# Side-chain replacements in a minibinder against a Bacteroidota metal-dependent hydrolase

The target is a metal-dependent hydrolase from Bacteroidota, and the binder is a minibinder of 67 residues.

Target sequence: MDEQLEKAMYPIGRYKTPERYDPQMQDEWINEIEALPNWLDHVIENLDAAHLEVPYREGGWNTRQVIHHIADSHINAYVRHKLTLTEDNPTVKPYDEQRWALLPDVEIVPVNVSITMVHAMHRRWGVMLRNLEPEDWERTYYHPEDDALVPLWTSVDMYAWHGRHHMEQIRSLRERMGW

Starting binder sequence: MPDTSDMSKNEFEDAILRLVVRNGGADEIFDLYDEVRDNSEDLEEVKERFIEVMEEFEEERGKELRF

Here is the predicted structure of the unmutated complex.
């Protein structure tokens, strides 16, 4: 419908699952995961509390909610990946990110706390991923909402995209507003 | 090495983002992003700085950059 709204919601396009595993892409996925915490530091540099309250699109989250969501979402991903590496086809638990974004900590806690969480978690996450054996990447978890087994490599590709996706929402907002 | 002739501020920023994806991040790369963002009015100085940082980054990592 609205091209401007679609671009604001999906500044780098919608996620597309790769058709096959490509080990040459692993390095790029992991580079993105490792870099995201620094990108968050830089895309919010010099933004004050009022800037953080501006939604990235009409009817969408503000930057504060986006940053807390990255932390919440990536904690879930990190745990899922450890379970996938240590259990046989573990079932992941979906969560309601819209309702999570409305909880009191998202309202009250400064975004720097969540950025610090992302820094700490992504450091461990990157080390874990860089030290996997080739067969580890083919391990799966079960996603009940999709009724599908999801390979670890697919999940890592998706979360590399997810971090970039949200970082680009913030960067695009900053650019549109002239901040 | 990308062709930096006539690159806009946004094109420099996009090039830096791609560089991080393909080669990993480093403090000087993230600092370069800030310099491009904050100093878009002086494209020749930005171009010189971009090249300098790429050479420094390549030396530090010990292998050629992918662009």
């Amino acid at each position: 419908m609205d091209e401007q709204l679609e671009k604001a919601m999906y500044p780098i396009g919608r996620y597309k699952t790769p058709e096959r595993y490509d080990p040459q892409m692993q390095d790029e996925w992991i580079n993105e995961i490792e870099a995201l915490p620094n990108w968050l530091d830089h895309v919010i540099e010099n933004l004050d509390a009022a800037h953080l309250e501006v939604p990235y699109r009409e009817g969408g989250w503000n930057t504060r909610q986006v940053i807390h969501h990255i932390a919440d979402s990536h904690i879930n991903a990190y745990v899922r990946h450890k379970l996938t590496l240590t259990e046989d086809n573990p079932t992941v638990k979906p969560y309601d990110e819209q309702r999570w974004a409305l909880l009191p900590d998202v309202e009250i806690v400064p975004v720097n706390v969540s950025i610090t969480m992302v820094h700490a978690m992504h450091r461990r996450w990157g080390v874990m991923l860089r030290n996997l054996e080739p067969e580890d990447w083919e391990r799966t978890y079960y996603h009940p909402e999709d009724d599908a087994l999801v390979p670890l490599w697919t999940s890592v590709d998706m979360y590399a995209w997810h971090g970039r996706h949200h970082m680009e929402q913030i960067r695009s907002l900053r650019e549109r507003m002239g901040w | 090495m990308p062709d930096t002739s006539d690159m806009s501020k946004n094109e420099f920023e996009d090039a830096i983002l791609r560089l991080v994806v393909r080669n990993g991040g480093a403090d000087e790369i993230f600092d370069l992003y800030d310099e491009v963002r904050d100093n878009s009015e002086d494209l020749e100085e930005v171009k010189e700085r971009f090249i300098e940082v790429m050479e420094e980054f390549e030396e530090e990592r010990g292998k050629e950059l992918r662009f």

Every structure described here, and every gain, loss or absence of change in binding, is a computational estimate and not a measurement.

## D14Y

D14Y, applied to this binder, yields a much looser predicted binder of the target. The parent, here the starting design, is retained. D14 lies on the binder's first helix, where its negative charge forms a salt bridge with the target's R171. The mutant has no pose reliable enough to show what Y14 does instead. Tyrosine carries no charge to offer the arginine, so loss of that pairing probably contributes to the large decline.

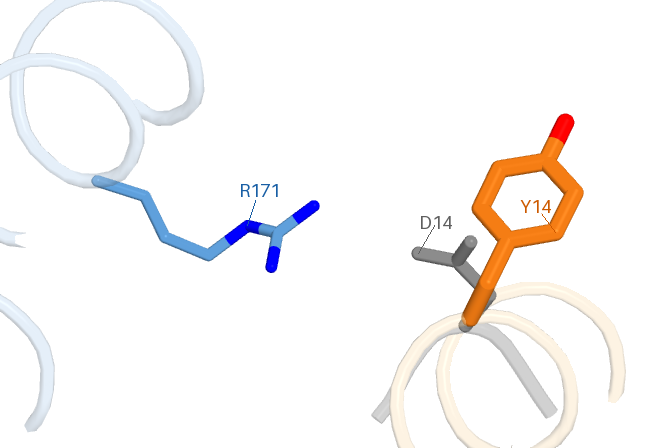
Close-up of D14Y laid onto the earlier design's pose, with the old side chain in gray, the new one in orange and the target's R171 in blue. These views use one predicted model apiece and draw its polar contacts as dashes; some don't hold up in repeat predictions, and the text doesn't count them.

## N23S with F30I

N23S and F30I, when placed together in the parent, shift predicted binding to the target unfavorably, and by a large margin. The parent is kept. N23, near the end of helix 1, makes only slight contact with the target's N31. F30, on helix 2, is far more engaged: its ring lies against A35, N38, W39 and H42 of the target. The mutant's pose is too uncertain to read new contacts from. Isoleucine is nonpolar but lacks an aromatic ring, which may suit the neighborhood of W39 and H42 less well, although the pair does not reveal how much each replacement costs.

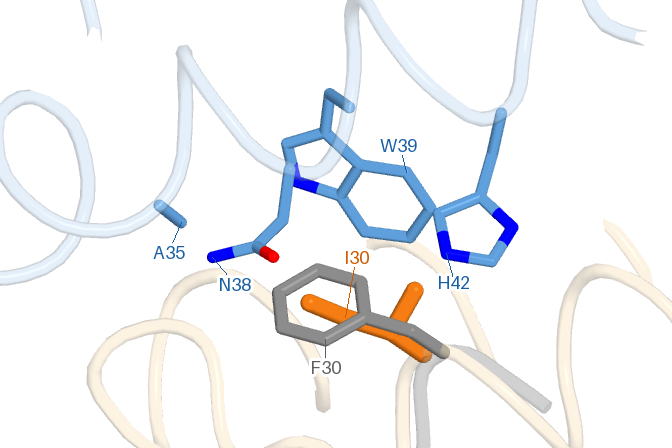
Close-up of F30I laid onto the earlier design's pose, with A35, N38, W39 and H42 of the target drawn.

## V21R with G24Y

Given V21R and G24Y, the mutant is expected to fall far short of the parent in binding the target, and the parent stands. On helix 1, V21 rests its side chain against the target's E28 and E32, while its backbone hydrogen-bonds to N31. G24, in the loop that follows, comes only lightly near N31. Both replacements are much larger than the residues they displace, and crowding is a plausible cause. The arginine's charge could in principle suit the two glutamates, but no trustworthy pose shows whether it reaches them, and the two effects cannot be separated.

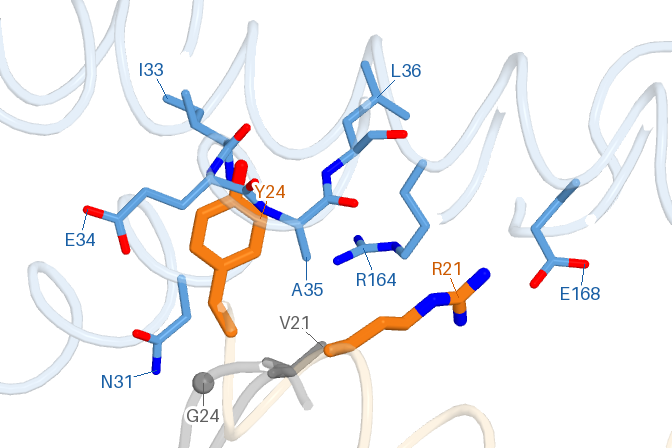
Close-up of V21R and G24Y laid onto the earlier design's pose, with N31, I33, E34, A35, L36, R164 and E168 of the target drawn.

## G24S

Applied to this binder, G24S is predicted to be detrimental to binding the target, and the parent is unchanged. S24 makes slight contact with the target's N31, as glycine does, and also with R130. The whole binder shifts, however. It gains a contact between E13 and W39, a salt bridge from R22 to E28 and a hydrogen bond from D27 to N38, but V20 and Y33 both come away from W39, and Y33 also leaves R171. The likely reading is that even a small side chain in this loop disturbs the placement of the helices, and that the new polar contacts do not repay the lost ones.

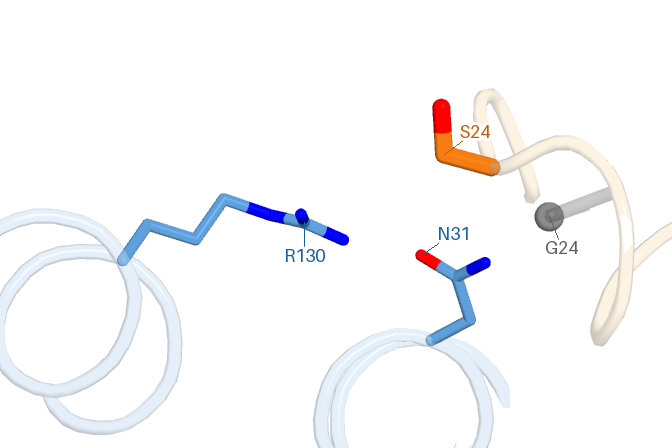
Close-up of G24S, with N31 and R130 of the target drawn.

## R37H

Against the target, R37H makes for a worse binder by prediction, so the parent remains in place. R37, on helix 2, does two jobs: its side chain hydrogen-bonds to the backbone of the target's H42 and forms a salt bridge with E45. It does so despite sitting close to R174, which has the same charge. H37 keeps no lasting contact with the target. Elsewhere, L17 gains contact with R164 while Y33 loses R171. Histidine is shorter than arginine and often uncharged, which probably explains why neither job is filled.

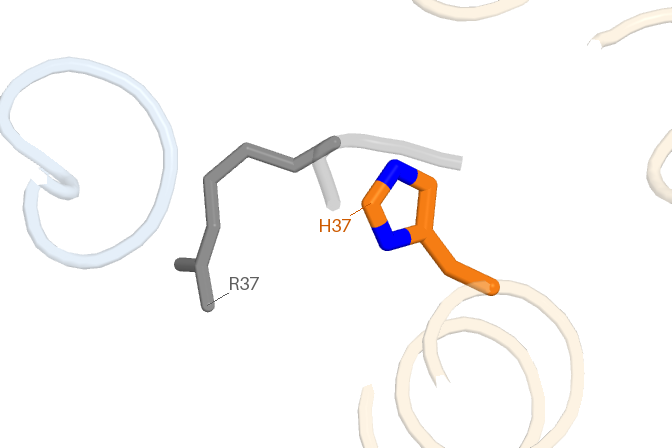
Close-up of R37H, with the old binder laid onto the new pose and no target residue close enough to be drawn.

## L17Y with D31E

For binding to the target, L17Y together with D31E is beneficial in the computed comparison. Both replacements are carried forward, and this mutant becomes the parent. L17, in the middle of helix 1, lies against the target's W39 and R171. Y17 keeps W39, gives up R171, and adds contacts with E32, R164 and M167, including a hydrogen bond to E32. D31, on helix 2, makes slight contact with H42, and E31 makes none that lasts. Tyrosine offers both an aromatic ring and a polar hydroxyl, which seems well matched to surroundings that mix nonpolar and charged groups. Still, the replacements arrive together, so the gain cannot be assigned to Y17 alone.

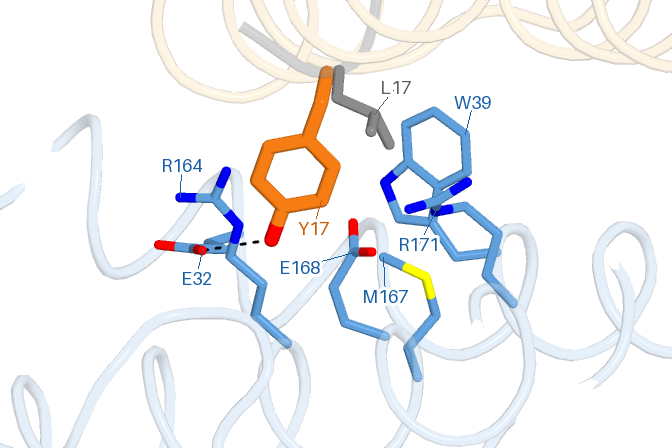
Close-up of L17Y, with E32, W39, R164, M167, E168 and R171 of the target drawn.

## D27E

D27E, applied to this binder, yields a mutant predicted to bind the target about as well as the parent. It is not carried forward. D27 sits at the start of helix 2 and has no lasting contact with the target, and the same is true of E27. The replacement preserves the negative charge and adds only a little length, so a neutral result is unsurprising.

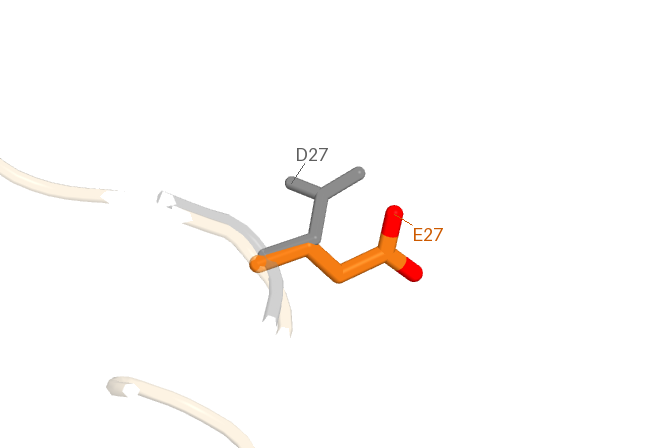
Close-up of D27E, with no target residue close enough to be drawn.

## V21T with R37K

V21T and R37K, when placed together in the parent, shift predicted binding to the target unfavorably, and the parent is retained. T21 keeps the backbone hydrogen bond to N31 and the contact with E28, but loses E32. K37 keeps the salt bridge with E45 but not the hydrogen bond to the backbone of H42. Around them, V20 and Y33 lose W39, and Y33 also loses R171. N10 gains contact with R171, including a backbone hydrogen bond, while K9 moves close to the like-charged R174. Lysine has the right charge but fewer hydrogen-bonding groups than arginine, which may be why only half of R37's role survives. How much of the decline belongs to each replacement stays open.

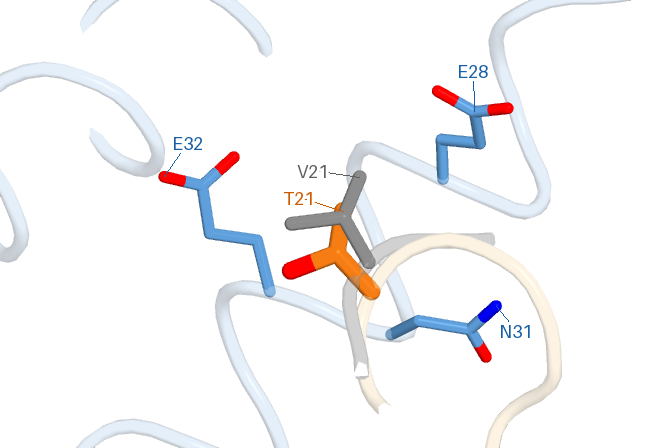
Close-up of V21T, with E28, N31 and E32 of the target drawn.

## N23V with F30Q

Given N23V and F30Q, the mutant is expected to fall far short of the parent, which therefore stands. V23 keeps the slight contact with N31. F30 touches N38, W39 and H42 in this parent, whereas Q30 retains only N38. The losses spread: V20 and Y33 come away from W39, and E13 gives up its salt bridge with R171 and sits near the like-charged E45. K9 gains a salt bridge with E45, and D14 gains contact with R171. Glutamine is polar and has no ring, so it is probably a poor partner for W39, though N23V may share in the cost.

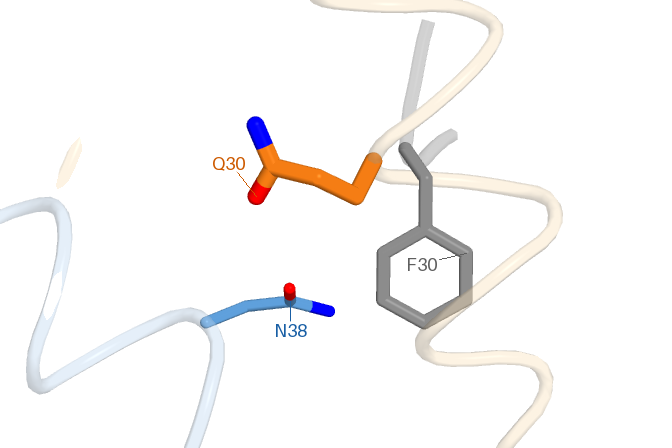
Close-up of F30Q, with the old binder laid onto the new pose and N38 of the target drawn.

## L19I

Applied to this binder, L19I is predicted to be beneficial for binding the target. It is carried forward, and the mutant becomes the new parent. Residue 19 lies on helix 1 but has no lasting contact with the target, either as leucine or as isoleucine. The two side chains are equally nonpolar and differ only in shape. The contacts do not explain the gain; an effect within the binder itself is possible but not shown.

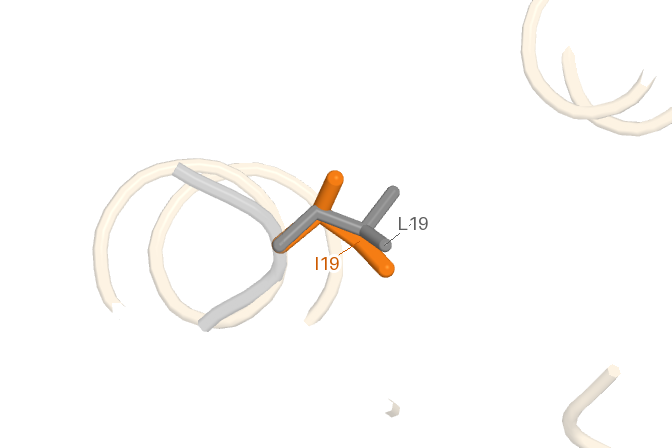
Close-up of L19I, with no target residue close enough to be drawn.

## I16T

Against the target, I16T makes for a much worse binder by prediction, and the parent is kept. I16, on helix 1, makes slight contact with W39, and T16 loses it. K9 and E13 also lose their salt bridges with E175 and R171, and V20 leaves W39. In return, E13 touches W39, A26 touches A35, and the backbone of N10 hydrogen-bonds to R171. Threonine is smaller and more polar than isoleucine, so this position probably needs nonpolar bulk.

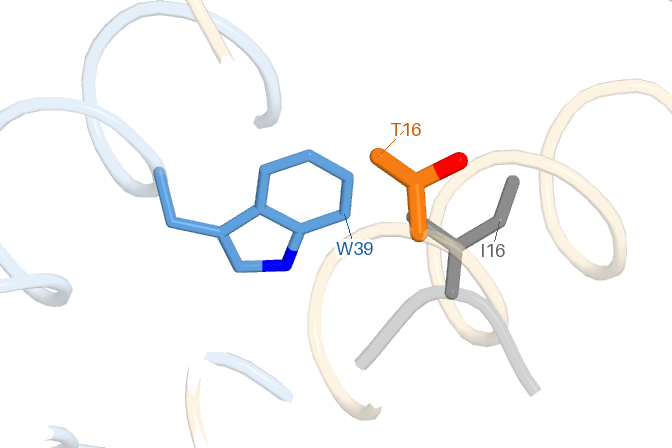
Close-up of I16T, with W39 of the target drawn.

## S8D with E58M

For binding to the target, S8D together with E58M is computed to be strongly harmful, and the parent does not change. S8 lies in the loop before helix 1 and E58 on helix 3. Neither has a lasting contact with the target before or after replacement. Even so, the binder shifts: the salt bridges from K9 to E175 and from E13 to R171 disappear, as does V20's contact with W39. A salt bridge from D27 to R123 and a contact between A26 and A35 appear. The lost contacts fit the decline, but nothing shows which replacement causes the shift.

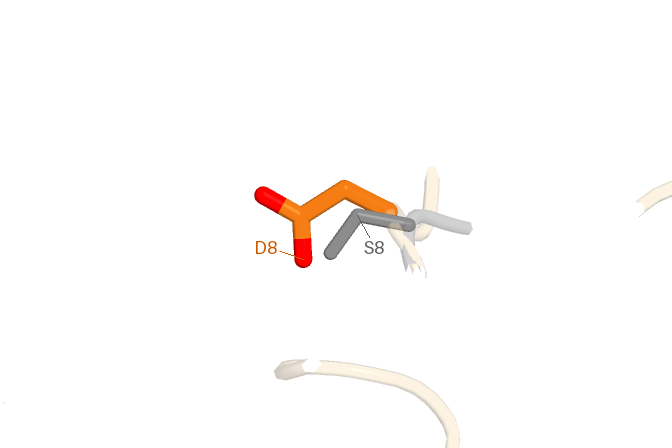
Close-up of S8D, with the old binder laid onto the new pose and no target residue close enough to be drawn.

## N23H

N23H, applied to this binder, yields a looser predicted binder of the target, so the parent stays. H23 makes the same slight contact with N31 as asparagine does, and no other contact changes. The contacts therefore leave the decline unexplained.

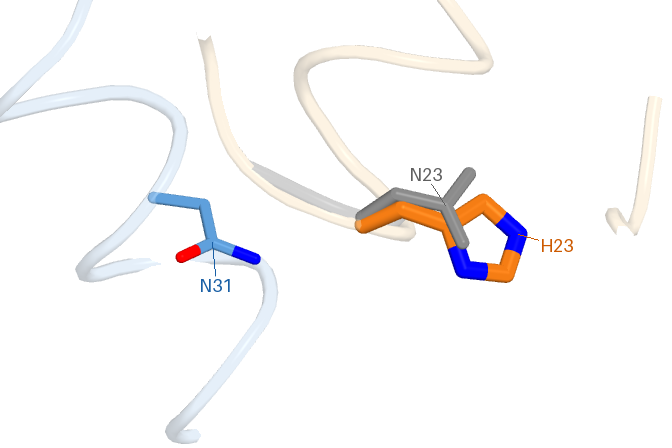
Close-up of N23H, with N31 of the target drawn.

## N23H with D27E

N23H and D27E, when placed together in the parent, shift predicted binding to the target unfavorably by a large margin. The parent is again retained. H23 still makes slight contact with N31, and E27 gains a salt bridge with the target's R123. Three other contacts vanish: the salt bridges from K9 to E175 and from R66 to E28, and the contact of R37 with R174. One new charge pair apparently does not offset these losses. N23H is unfavorable by itself, but how the two replacements combine is unclear.

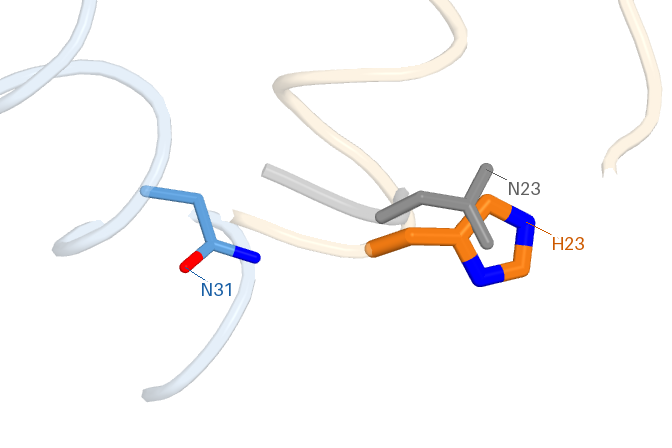
Close-up of N23H in the mutant that also carries D27E, with N31 of the target drawn.

## I16R

Given I16R, the mutant is expected to fall short of the parent in binding the target, and the parent remains. R16 actually makes fuller contact with W39 than isoleucine does. N10 and D27 gain hydrogen bonds to E175 and N38, and A26 reaches A35. Yet V20 and Y33 lose W39, and K9 loses E175. A long, charged side chain probably takes space beside W39 at the expense of its nonpolar and aromatic neighbors.

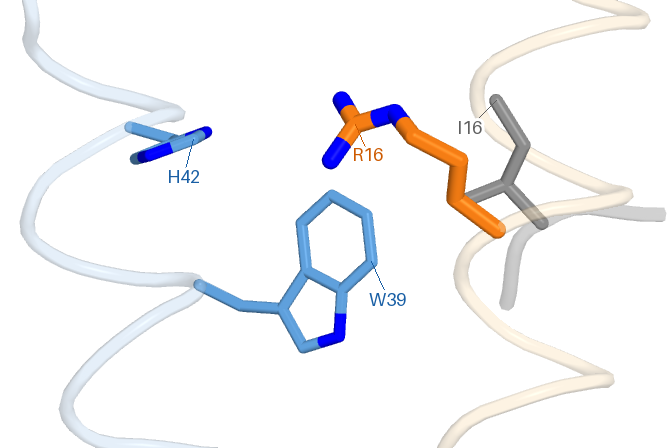
Close-up of I16R, with W39 and H42 of the target drawn.

## D27E in the L19I parent

Applied to this binder, D27E is predicted to be neutral for binding the target, and the parent is left as it is. Neither D27 nor E27 has a lasting contact with the target. The salt bridge from K9 to E175 disappears without a visible penalty, which suggests that it contributes little by itself.

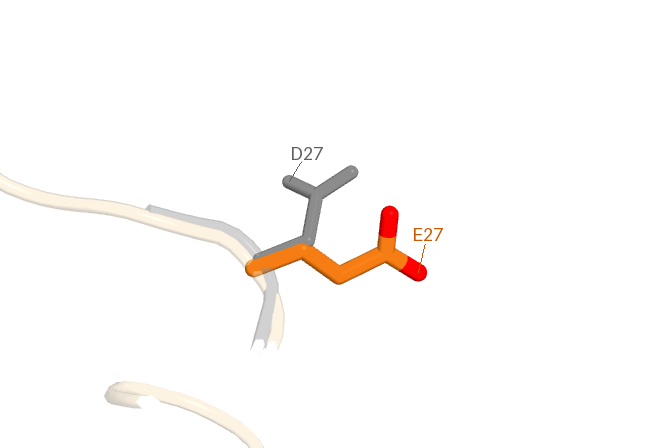
Close-up of D27E, with no target residue close enough to be drawn.

## The final design

The best design carries L17Y, L19I and D31E, and is predicted to bind far better than the starting design.

Final binder sequence: MPDTSDMSKNEFEDAIYRIVVRNGGADEIFELYDEVRDNSEDLEEVKERFIEVMEEFEEERGKELRF

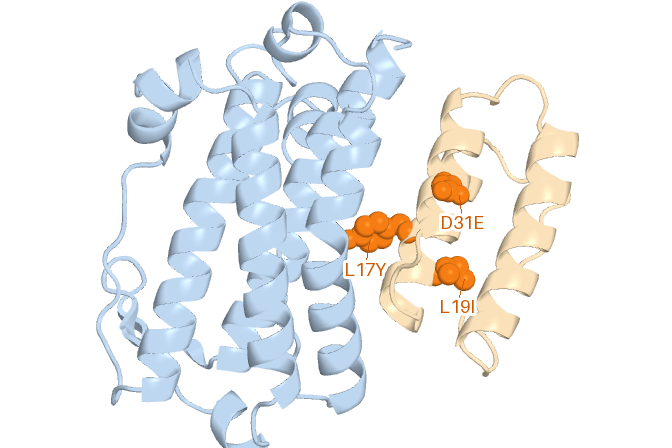
The whole final complex, with the target in pale blue, the binder in pale orange and the side chains that differ from the start shown as orange spheres.

## What this target wants from a binder

The predictions favor a binder whose first two helices surround the target's W39 with nonpolar and aromatic side chains, and whose charges pair with those at the rim. At position 30, phenylalanine is the safest choice: isoleucine and glutamine both accompany large declines, although N23 changes each time as well. Position 17 appears to favor tyrosine, which reaches W39, M167, R164 and E32, with the reservation that D31E comes with it. V20 and Y33 also touch W39; neither is replaced, but both often lose that contact in weaker mutants.

Position 16 favors isoleucine over both threonine and arginine, so polar or charged groups are best avoided there. Valine remains preferable at position 21, beside E28 and E32, though arginine and threonine are tried only in pairs. Position 24 favors glycine: serine alone is unfavorable, and tyrosine fails alongside V21R.

Among the charged positions, 37 calls for arginine, which serves both E45 and the backbone of H42. Histidine loses both contacts, and lysine, tested only with V21T, keeps just the first. An acidic residue is favored at position 14, near R171, over an uncharged tyrosine. N23 is best left alone, since histidine is unfavorable even without a partner, for reasons the contacts do not show. D27 tolerates glutamate when changed alone, and L19I helps without touching the target. Positions far from the interface are not automatically safe, as S8D with E58M shows.